# Nanobody mutations against Kocuria holo-[acyl-carrier-protein] synthase

The target is holo-[acyl-carrier-protein] synthase from Kocuria.

Target sequence: MTVREPQAELVRVGVDLVETEKLARLAERFPDRLLDLFTAAELAYALRGGRRKGERLAARFAAKEAAFKALGTGMSRGVGWTEIGIERELSGRPRLELTGRAAATAARLGLTGADVSLSHTRDYAIAHVVLYAAASERGTTAAPAPPCGPSRWGAPVPDAPAATTTS

Starting nanobody, numbered sequentially along the chain: QVQLVESGGGLVQAGGSLRLSCAASGSISRIVAMGWYRQAPGKQREVVATSLEGGDDLYADSVKGRFTISRDNDKNTVDLQMNNLKPEDTADYYCRAAITTSGGRSNTYWGQGTQVTVSS

In silico complex, binder last:
């Protein structure tokens, strides 16, 4: 009897746990570092959190760390912190976006999608990142898609025409 | 596209004052963070002052009490008032800002720099 091999999908995971006070102190003592670590959109959301500012920053920081782990530990030296971003959908659901070298690395690894989940207590935030490749549906021998800096990577998208762009 | 342009640099004698201005232009929705940095010849760039939306302004120890950062959201500017200048304040000064745009793009931008020379 031959065991059926699973579908040829690549799955890479990362998890990270971050103290909320670490990020609250960072914002208080070294606010210039926030510009190195977070996108303007992430800061726009987090800085208006009031007493929850530390939780919001910590969750986004944990998500970036989890994404680095899912991509591979050596990538953090060549991948900028703001190339991994956490956007918010209208529902409030977090969505992982990769740009720049982060997106190029994911593409080189054959990854086509991402998901992220965030949770927290008063003292900790946790992020779980999944990066995956769906089985090939489109093309067989097409050249690798060119790197696309915009938000197409990191979201599950329907099979849409290539001319669509989002920024 | 968003651009940051610094102005107000120049030559000043020790003990004098200068006011630097950083103007942001383009389709700006919100300026969420701004900062001033400086780089003296042969040294690494260092933070001088940072202003986060909804937070206190923070200053490097070497400039506390002499420099004041301020922002004008109506003009999309951030200024650095520099008083009691010393020769060691001589550097190129750079503005940095984290900005959201009306088109939904968000980025951190650097200005081109303005030179300050403090003579004794």
């Amino acid at each position: 009897m031959t065991v059926r091999e699973p579908q040829a999908e690549l799955v890479r995971v990362g998890v990270d746990l971050v103290e909320t006070e670490k990020l609250a102190r960072l914002a208080e003592r070294f606010p210039d570092r926030l510009l190195d670590l977070f996108t303007a959109a992430e800061l726009a959301y987090a800085l208006r959190g009031g007493r929850r500012k530390g939780e919001r920053l910590a969750a986004r920081f944990a998500a970036k760390e989890a994404a680095f782990k899912a991509l591979g530990t050596g990538m953090s030296r060549g991948v900028g912190w703001t190339e991994i971003g956490i956007e918010r959908e209208l529902s409030g659901r977090p969505r992982l976006e990769l740009t720049g070298r982060a997106a190029a690395t994911a593409a080189r690894l054959g990854l086509t999608g991402a998901d992220v989940s965030l949770s927290h207590t008063r003292d900790y935030a946790i992020a779980h990142v999944v990066l995956y490749a769906a089985a090939s549906e489109r093309g067989t021998t097409a050249a690798p898609a060119p790197p696309c800096g915009p938000s197409r990577w990191g979201a599950p998208v329907p099979d849409a025409p290539a001319a669509t762009t989002t920024s | 596209q968003v651009q940051l342009v610094e102005s107000g640099g120049g030559l000043v004698q020790a003990g004098g004052s200068l006011r630097l201005s950083c103007a942001a232009s383009g389709s700006i929705s919100r300026i969420v963070a701004m900062g001033w940095y400086r780089q003296a010849p042969g040294k690494q760039r260092e933070v001088v002052a940072t202003s986060l939306e909804g937070g206190d302004d923070l200053y490097a120890d070497s400039v506390k009490g002499r420099f004041t950062i301020s922002r004008d959201n109506d003009k999309n500017t951030v200024d650095l008032q520099m008083n009691n200048l010393k020769p060691e304040d001589t550097a190129d000064y750079y503005c940095r800002a984290a900005i959201t745009t009306s088109g939904g793009r968000s980025n951190t931008y650097w200005g081109q720099g303005t030179q300050v020379t403090v003579s004794s």

All structures here are computed, and every effect on binding is a prediction drawn from them, not a measurement.

## Around target L35

R96->W replaces a CDR3 arginine that forms a salt bridge with target D36, rests against target L35 and hydrogen-bonds to that leucine's backbone. With R96->W in place, the binder is predicted to fall far below the starting design. Modelling finds no reliable placement for it. Tryptophan has no charge to pair with D36, so the missing salt bridge is a plausible cause, though the ring's bulk may also matter.

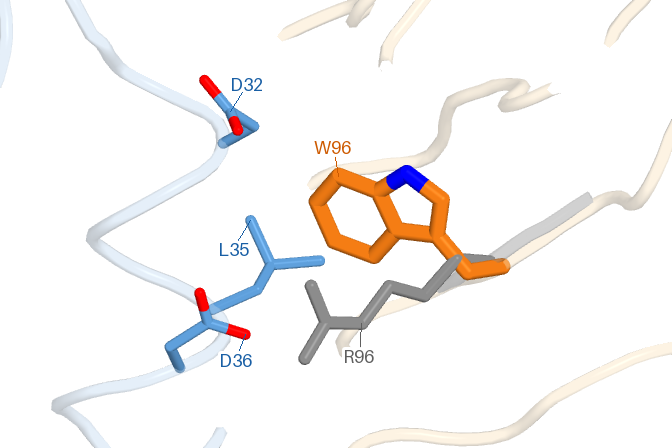
R96->W laid onto the earlier design's pose near target D32, L35 and D36, with the old side chain gray, the new one orange and target residues blue. Here and below, any dashes link polar atoms that lie close in one sampled model; the text follows the consensus of the predictions, so the two can differ.

L52->G removes a CDR2 side chain that lies against target P31 and L47. The computed verdict is a large loss, and the binding arrangement is again uncertain. Glycine leaves this nonpolar patch uncovered and makes the backbone more flexible, and either could destabilize the complex.

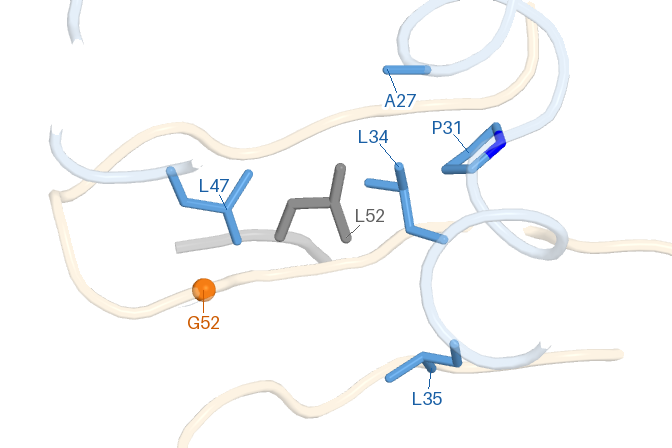
L52->G with target A27, P31, L34, L35 and L47.

## CDR3 near target A40 and the flanks of CDR2

I99->V + G103->K + S106->E alters CDR3, where I99 grazes target A40, G103 has no lasting contact, and S106 sits against target A40 and A41. Set against the target, this variant shows a large drop in predicted affinity. The binder docks differently, with E106 against target R88 and backbone-mediated hydrogen bonds to target R88 and R95, while V99 and K103 make no consistent contact. Glutamate may suit the alanine surface poorly, but its effect is not isolated.

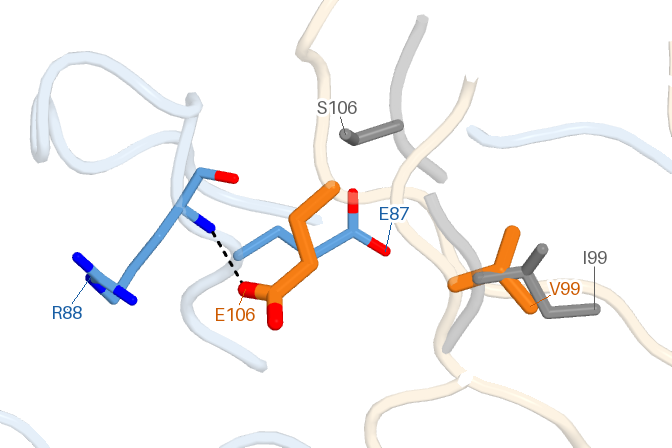
S106->E and I99->V near target E87 and R88, with the old binder laid onto the new pose.

L58->F changes a CDR2 residue that touches target P31. Relative to the starting design, it seems to favor complex formation in the model. F58 keeps the same partner, so no new contact explains the gain, although aromatic rings often stack well against proline. This variant becomes the best design so far.

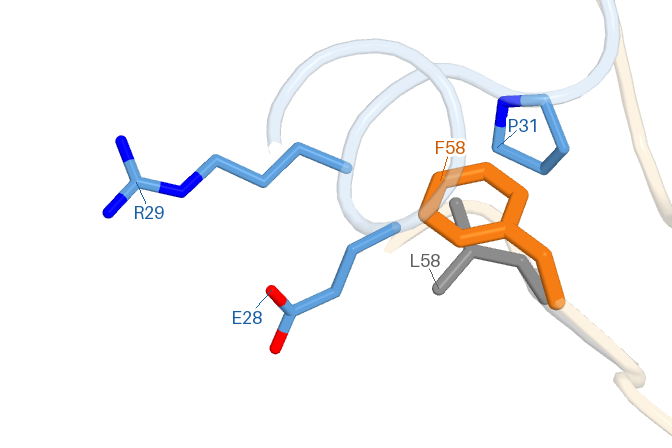
L58->F with target E28, R29 and P31.

I99->V, now alone, shortens the CDR3 side chain that skims target A40. The binder bearing it is predicted to perform like the best design so far. Valine makes the same marginal contact, suggesting that isoleucine's extra carbon does little. The mutation is not kept at this step.

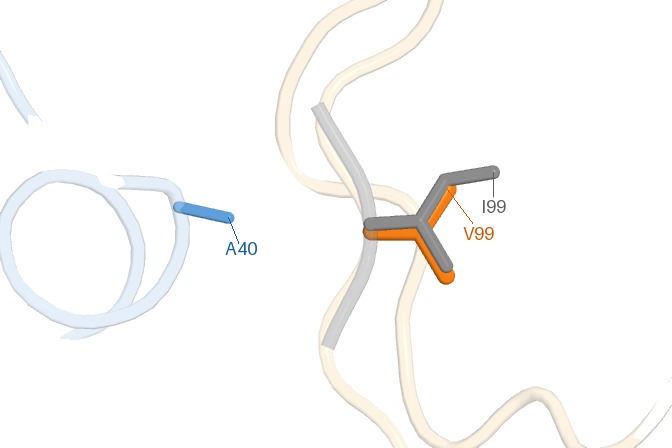
I99->V beside target A40.

G55->L + I99->V + T100->I combines a CDR2 glycine that has no stable contact with two CDR3 positions: I99 brushes target A40 and T100 rests on it. This variant is predicted to bind the target better, and all three mutations are carried forward. L55 reaches target L47 and K53, I100 covers target A40 and A41, and V99 stays marginal. The binder shifts, bringing its T50 against target D32 and its L52 against target L34, while its R30 gives up contact with target A44 and close packing with target R48. Since I99->V was neutral alone, added nonpolar surface at 55 or 100 is the likelier source of the gain.

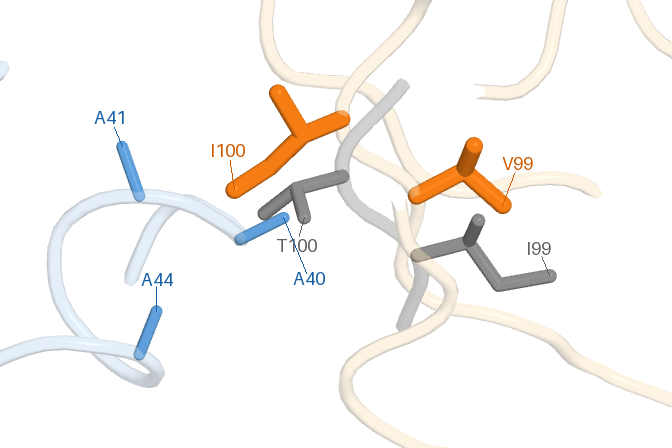
T100->I and I99->V with target A40, A41 and A44.

## CDR1, CDR2 and R96 along the target helices

A33->W enlarges a CDR1 alanine that contacts target L35. With it in place, the binder is expected to underperform the best design so far by a wide margin. W33 touches target D32 as well as L35, and binder R30 and L52 pick up target R48 and P31, respectively. However, binder R96 loses its salt bridge to target D36, and the T50 and L52 contacts gained in the last shift disappear. The ring probably crowds out its neighbors' interactions.

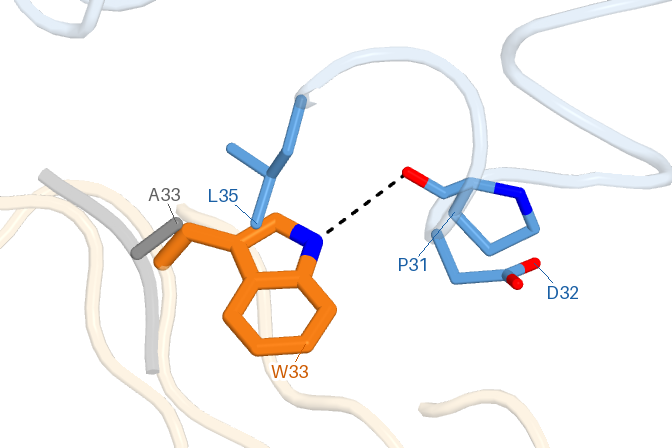
A33->W with target P31, D32 and L35.

L55->I + R96->K makes two conservative swaps. Binder L55 lies against target L47 and K53, while R96 engages target L35 and D36. The predicted verdict is a loss. I55 trades target L47 for P31 and retains K53. K96 preserves the salt bridge to D36 but neither leans on L35 nor hydrogen-bonds to its backbone. Charge alone may not replace arginine, though the change at 55 could also be responsible.

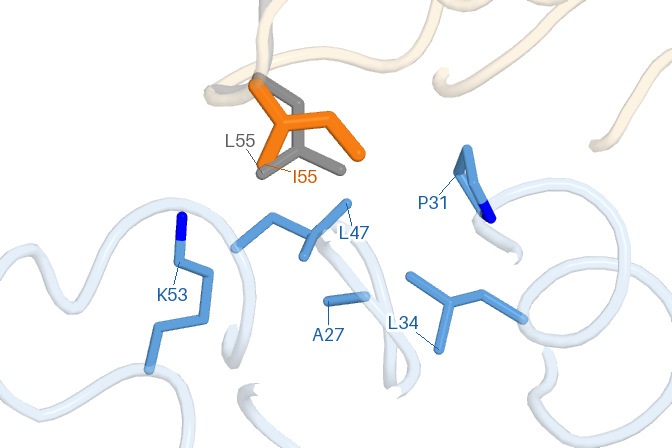
L55->I with target A27, P31, L34, L47 and K53.

V32->Y + L52->W + A98->S touches all three CDRs. V32 contacts target A40, L43 and A44, L52 contacts target L34, L35 and L47, and A98 contacts target A40. Against the target, the variant gives a large loss in computed affinity. No dependable complex emerges, so its contacts cannot be read. Two big rings may overfill snug sites, and serine adds polarity beside an alanine, but these effects cannot be separated.

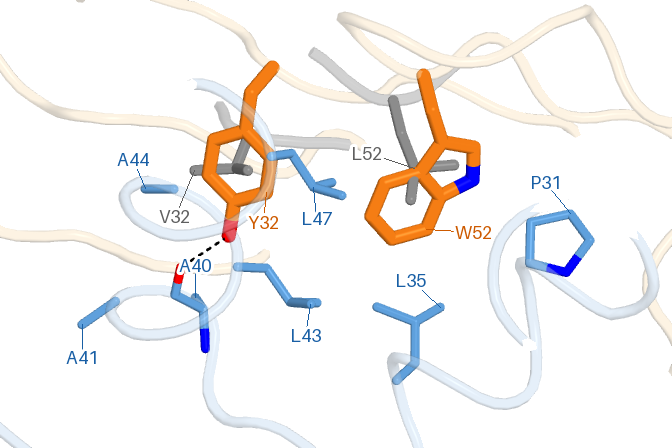
L52->W and V32->Y with target P31, L35, A40, A41, L43, A44 and L47.

V32->Y alone replaces the CDR1 valine nestled among target A40, L43 and A44. Relative to the best design so far, it seems to strongly disfavor complex formation in the model. Y32 retains only A44, and even the easing of the like-charge approach between binder R30 and target R48 does not compensate. A compact side chain apparently fits this shallow helical surface better than a long aromatic one.

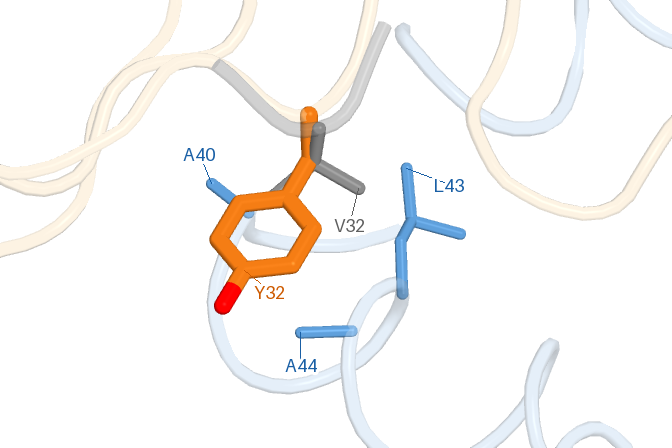
V32->Y with target A40, L43 and A44.

R96->S shortens the CDR3 residue that grips target L35 and pairs with target D36. The binder bearing it is predicted to perform far worse than the best design so far. S96 holds no persistent contact, and the binder moves, adding contacts from its R30, F58 and S106 to target R48, D32 and A41, respectively. With both tryptophan and serine faring badly here, arginine's combination of reach and charge looks important.

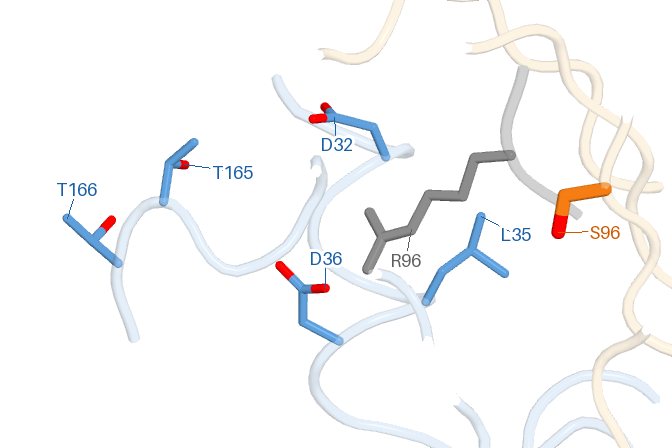
R96->S with target D32, L35, D36, T165 and T166.

## The target R48 side and the outer loop positions

R30->E + E53->I changes two charged binder residues. R30 in CDR1 sits near the like-charged target R48. E53 in CDR2, which paired with R48 in the starting design, now only grazes target L47. This variant is predicted to bind the target better, and both mutations are kept. E30 forms a salt bridge with R48, I53 lies across target A44, L47 and R48, and binder A98 gains target L35. Turning repulsion into attraction and covering nonpolar surface could both help, but neither is tested alone.

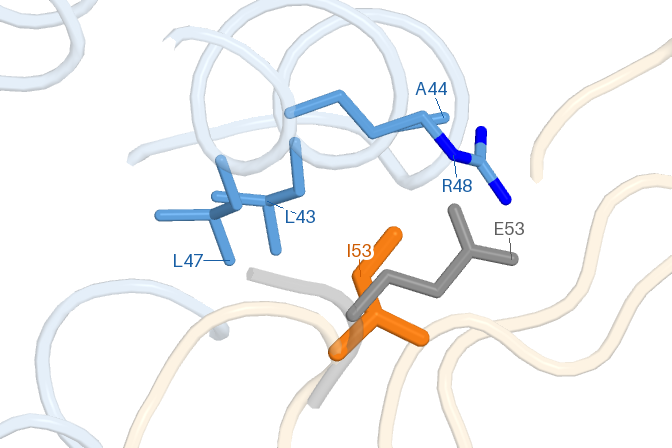
E53->I with target L43, A44, L47 and R48.

A33->T + S106->D alters two small residues. Binder A33 touches target L35, while S106 now rests against target T39 and A40 and hydrogen-bonds to the backbone of target A41. With both in place, the binder is predicted to trail the best design so far badly. T33 still meets L35, but D106 keeps only a glancing contact with A40. Binder T50 loses target D32, and binder L52 loses target L34 and L35. Crowding at 33 or an unpartnered charge at 106 could be the cause.

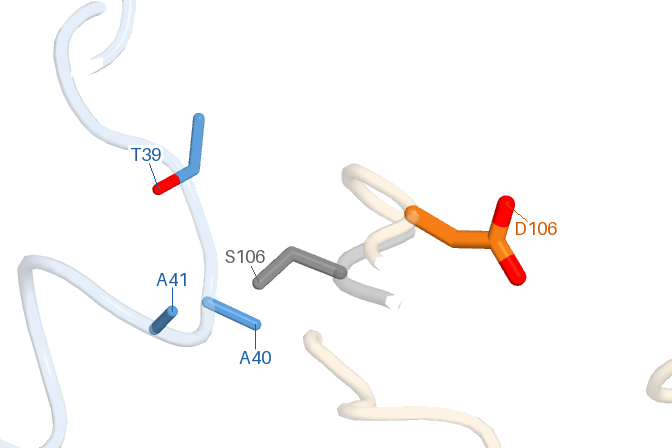
S106->D with target T39, A40 and A41.

N107->S trims a CDR3 residue that only brushes target A40. The computed verdict is neutral, and the mutation is not kept. S107 has no regular partner on the target, so the original contact probably contributes little.

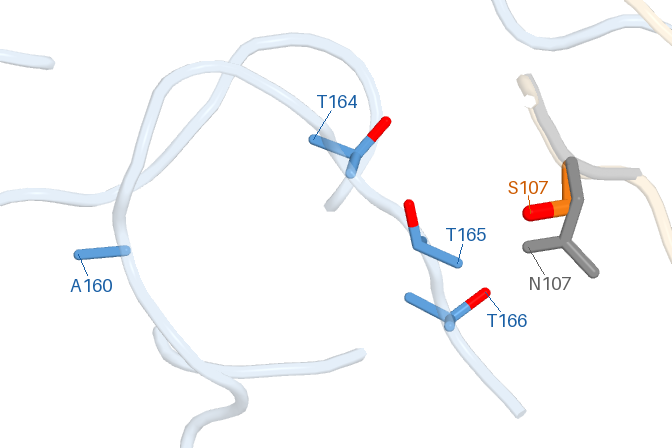
N107->S with target A160, T164, T165 and T166.

G54->P replaces a CDR2 glycine whose backbone hydrogen-bonds to target K53. Assessed against the target, this variant shows a loss in predicted affinity. P54 touches target L47, but the hydrogen bond is gone, binder I53 loses target A44 and L47, and binder T50 loses target D32. Proline's restricted backbone likely reshapes the loop and displaces its neighbors.

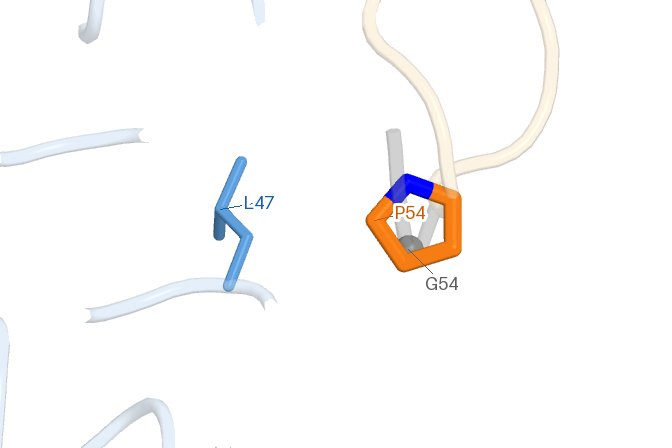
G54->P beside target L47.

R105->I + Y109->L changes CDR3 at R105, which lies near the like-charged target R152, and at Y109, which has no sustained contact. Relative to the best design so far, the pair seems to leave modelled complex formation unaffected, and it is not kept. Neither new residue engages the target consistently. Removing this like-charge approach brings no evident benefit, perhaps because it is peripheral.

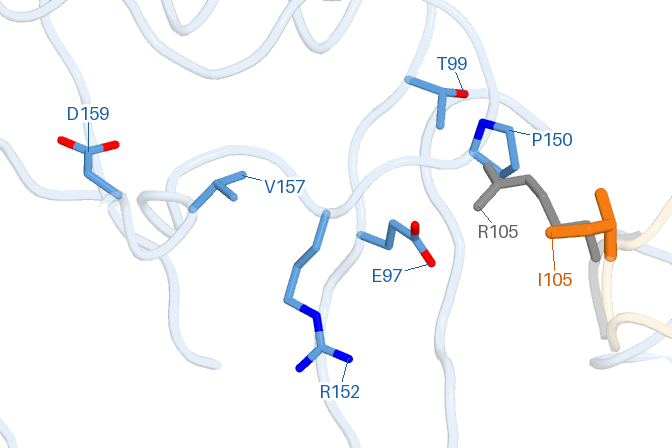
R105->I with target E97, T99, P150, R152, V157 and D159.

## CDR2 and CDR3 facing target P31 to L35

T50->Y + I53->F + A98->S puts two rings in CDR2 and a hydroxyl in CDR3. T50 contacts target D32, I53 spans target A44, L47 and R48, and A98 meets target L35 and A40. The binder bearing these mutations is predicted to fall well short of the best design so far. Y50 hydrogen-bonds to the backbone of target P31 and D32 and touches P31 and L35. The binder repositions, and its R96 regains a hydrogen bond to the L35 backbone. Yet F53 loses A44, and S98 hardly reaches either partner. The added bonds apparently do not repay the disturbed nonpolar fit, though no single mutation can be blamed.

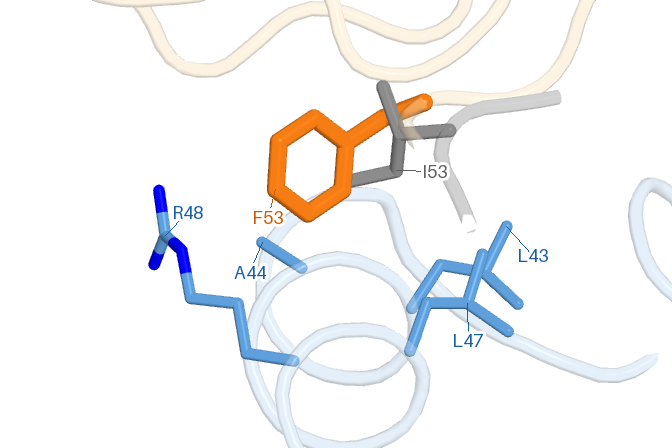
I53->F with target L43, A44, L47 and R48.

L52->Y + R96->G replaces the CDR2 leucine lying against target L34, L35 and L47 and the CDR3 arginine that meets target L35 and D36. This variant is predicted to bind the target much worse. Y52 touches target P31, L34 and L47 and hydrogen-bonds to the P31 backbone, while G96 has no lasting contact. The binder slips, separating its A33 from target L35 and its T50 from target D32. Losing arginine could account for the result, given the earlier variants at 96, so tyrosine's own effect remains unclear.

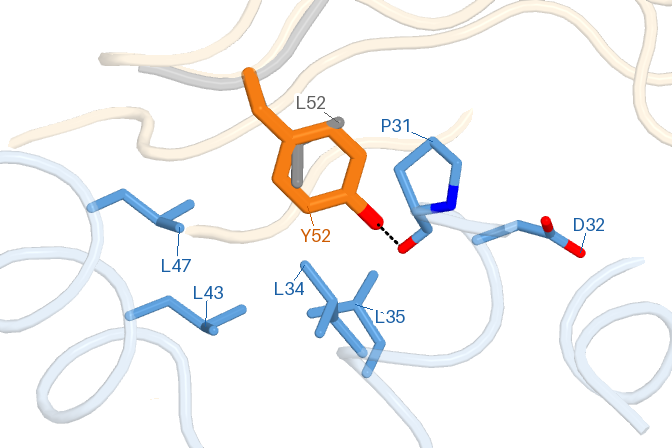
L52->Y near target P31, D32, L34, L35, L43 and L47, with the old binder laid onto the new pose.

## The assembled interface

The best design overall carries R30->E + E53->I + G55->L + L58->F + I99->V + T100->I. It is predicted to bind far better than the starting nanobody, and its interface is modelled with confidence.

Final sequence: QVQLVESGGGLVQAGGSLRLSCAASGSISEIVAMGWYRQAPGKQREVVATSLIGLDDFYADSVKGRFTISRDNDKNTVDLQMNNLKPEDTADYYCRAAVITSGGRSNTYWGQGTQVTVSS

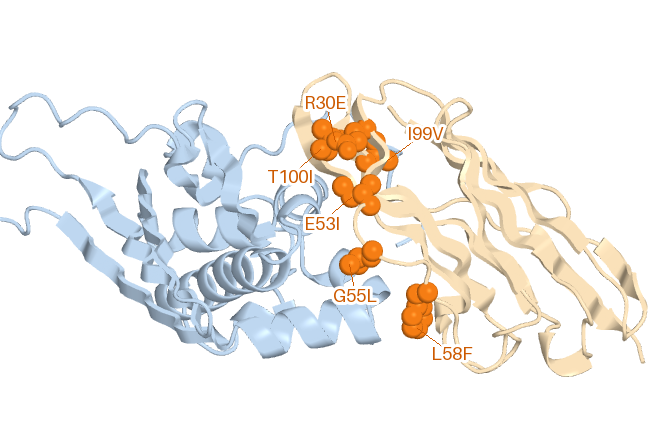
The whole final complex, with the target pale blue, the binder pale orange and side chains that differ from the start as orange spheres.

The predictions favor a close nonpolar fit over the target helices, with a salt bridge on either side. Binder R96 pairs with target D36 and rests on L35, and every variant replacing it fares worse. Binder E30 supplies the opposite charge for target R48.

Between these, the favored design has aliphatic side chains at binder 52, 53 and 55 around target L47, isoleucine at 100 over target A40 and A41, and phenylalanine at 58 against target P31. The support for E30, I53, L55 and I100 comes from combined mutations. Compact residues appear to suit the tight positions: binder V32, A33, T50 and A98, along with G54 and S106, which also make hydrogen bonds. Binder positions 99, 105, 107 and 109 tolerate the changes tried.

The predictions argue against large rings at binder 32 or 33, glycine at 52 and proline at 54. Less certainly, because they appear only in combinations, they also discourage aromatics at 50, 52 or 53, serine at 98 and acidic residues at 106.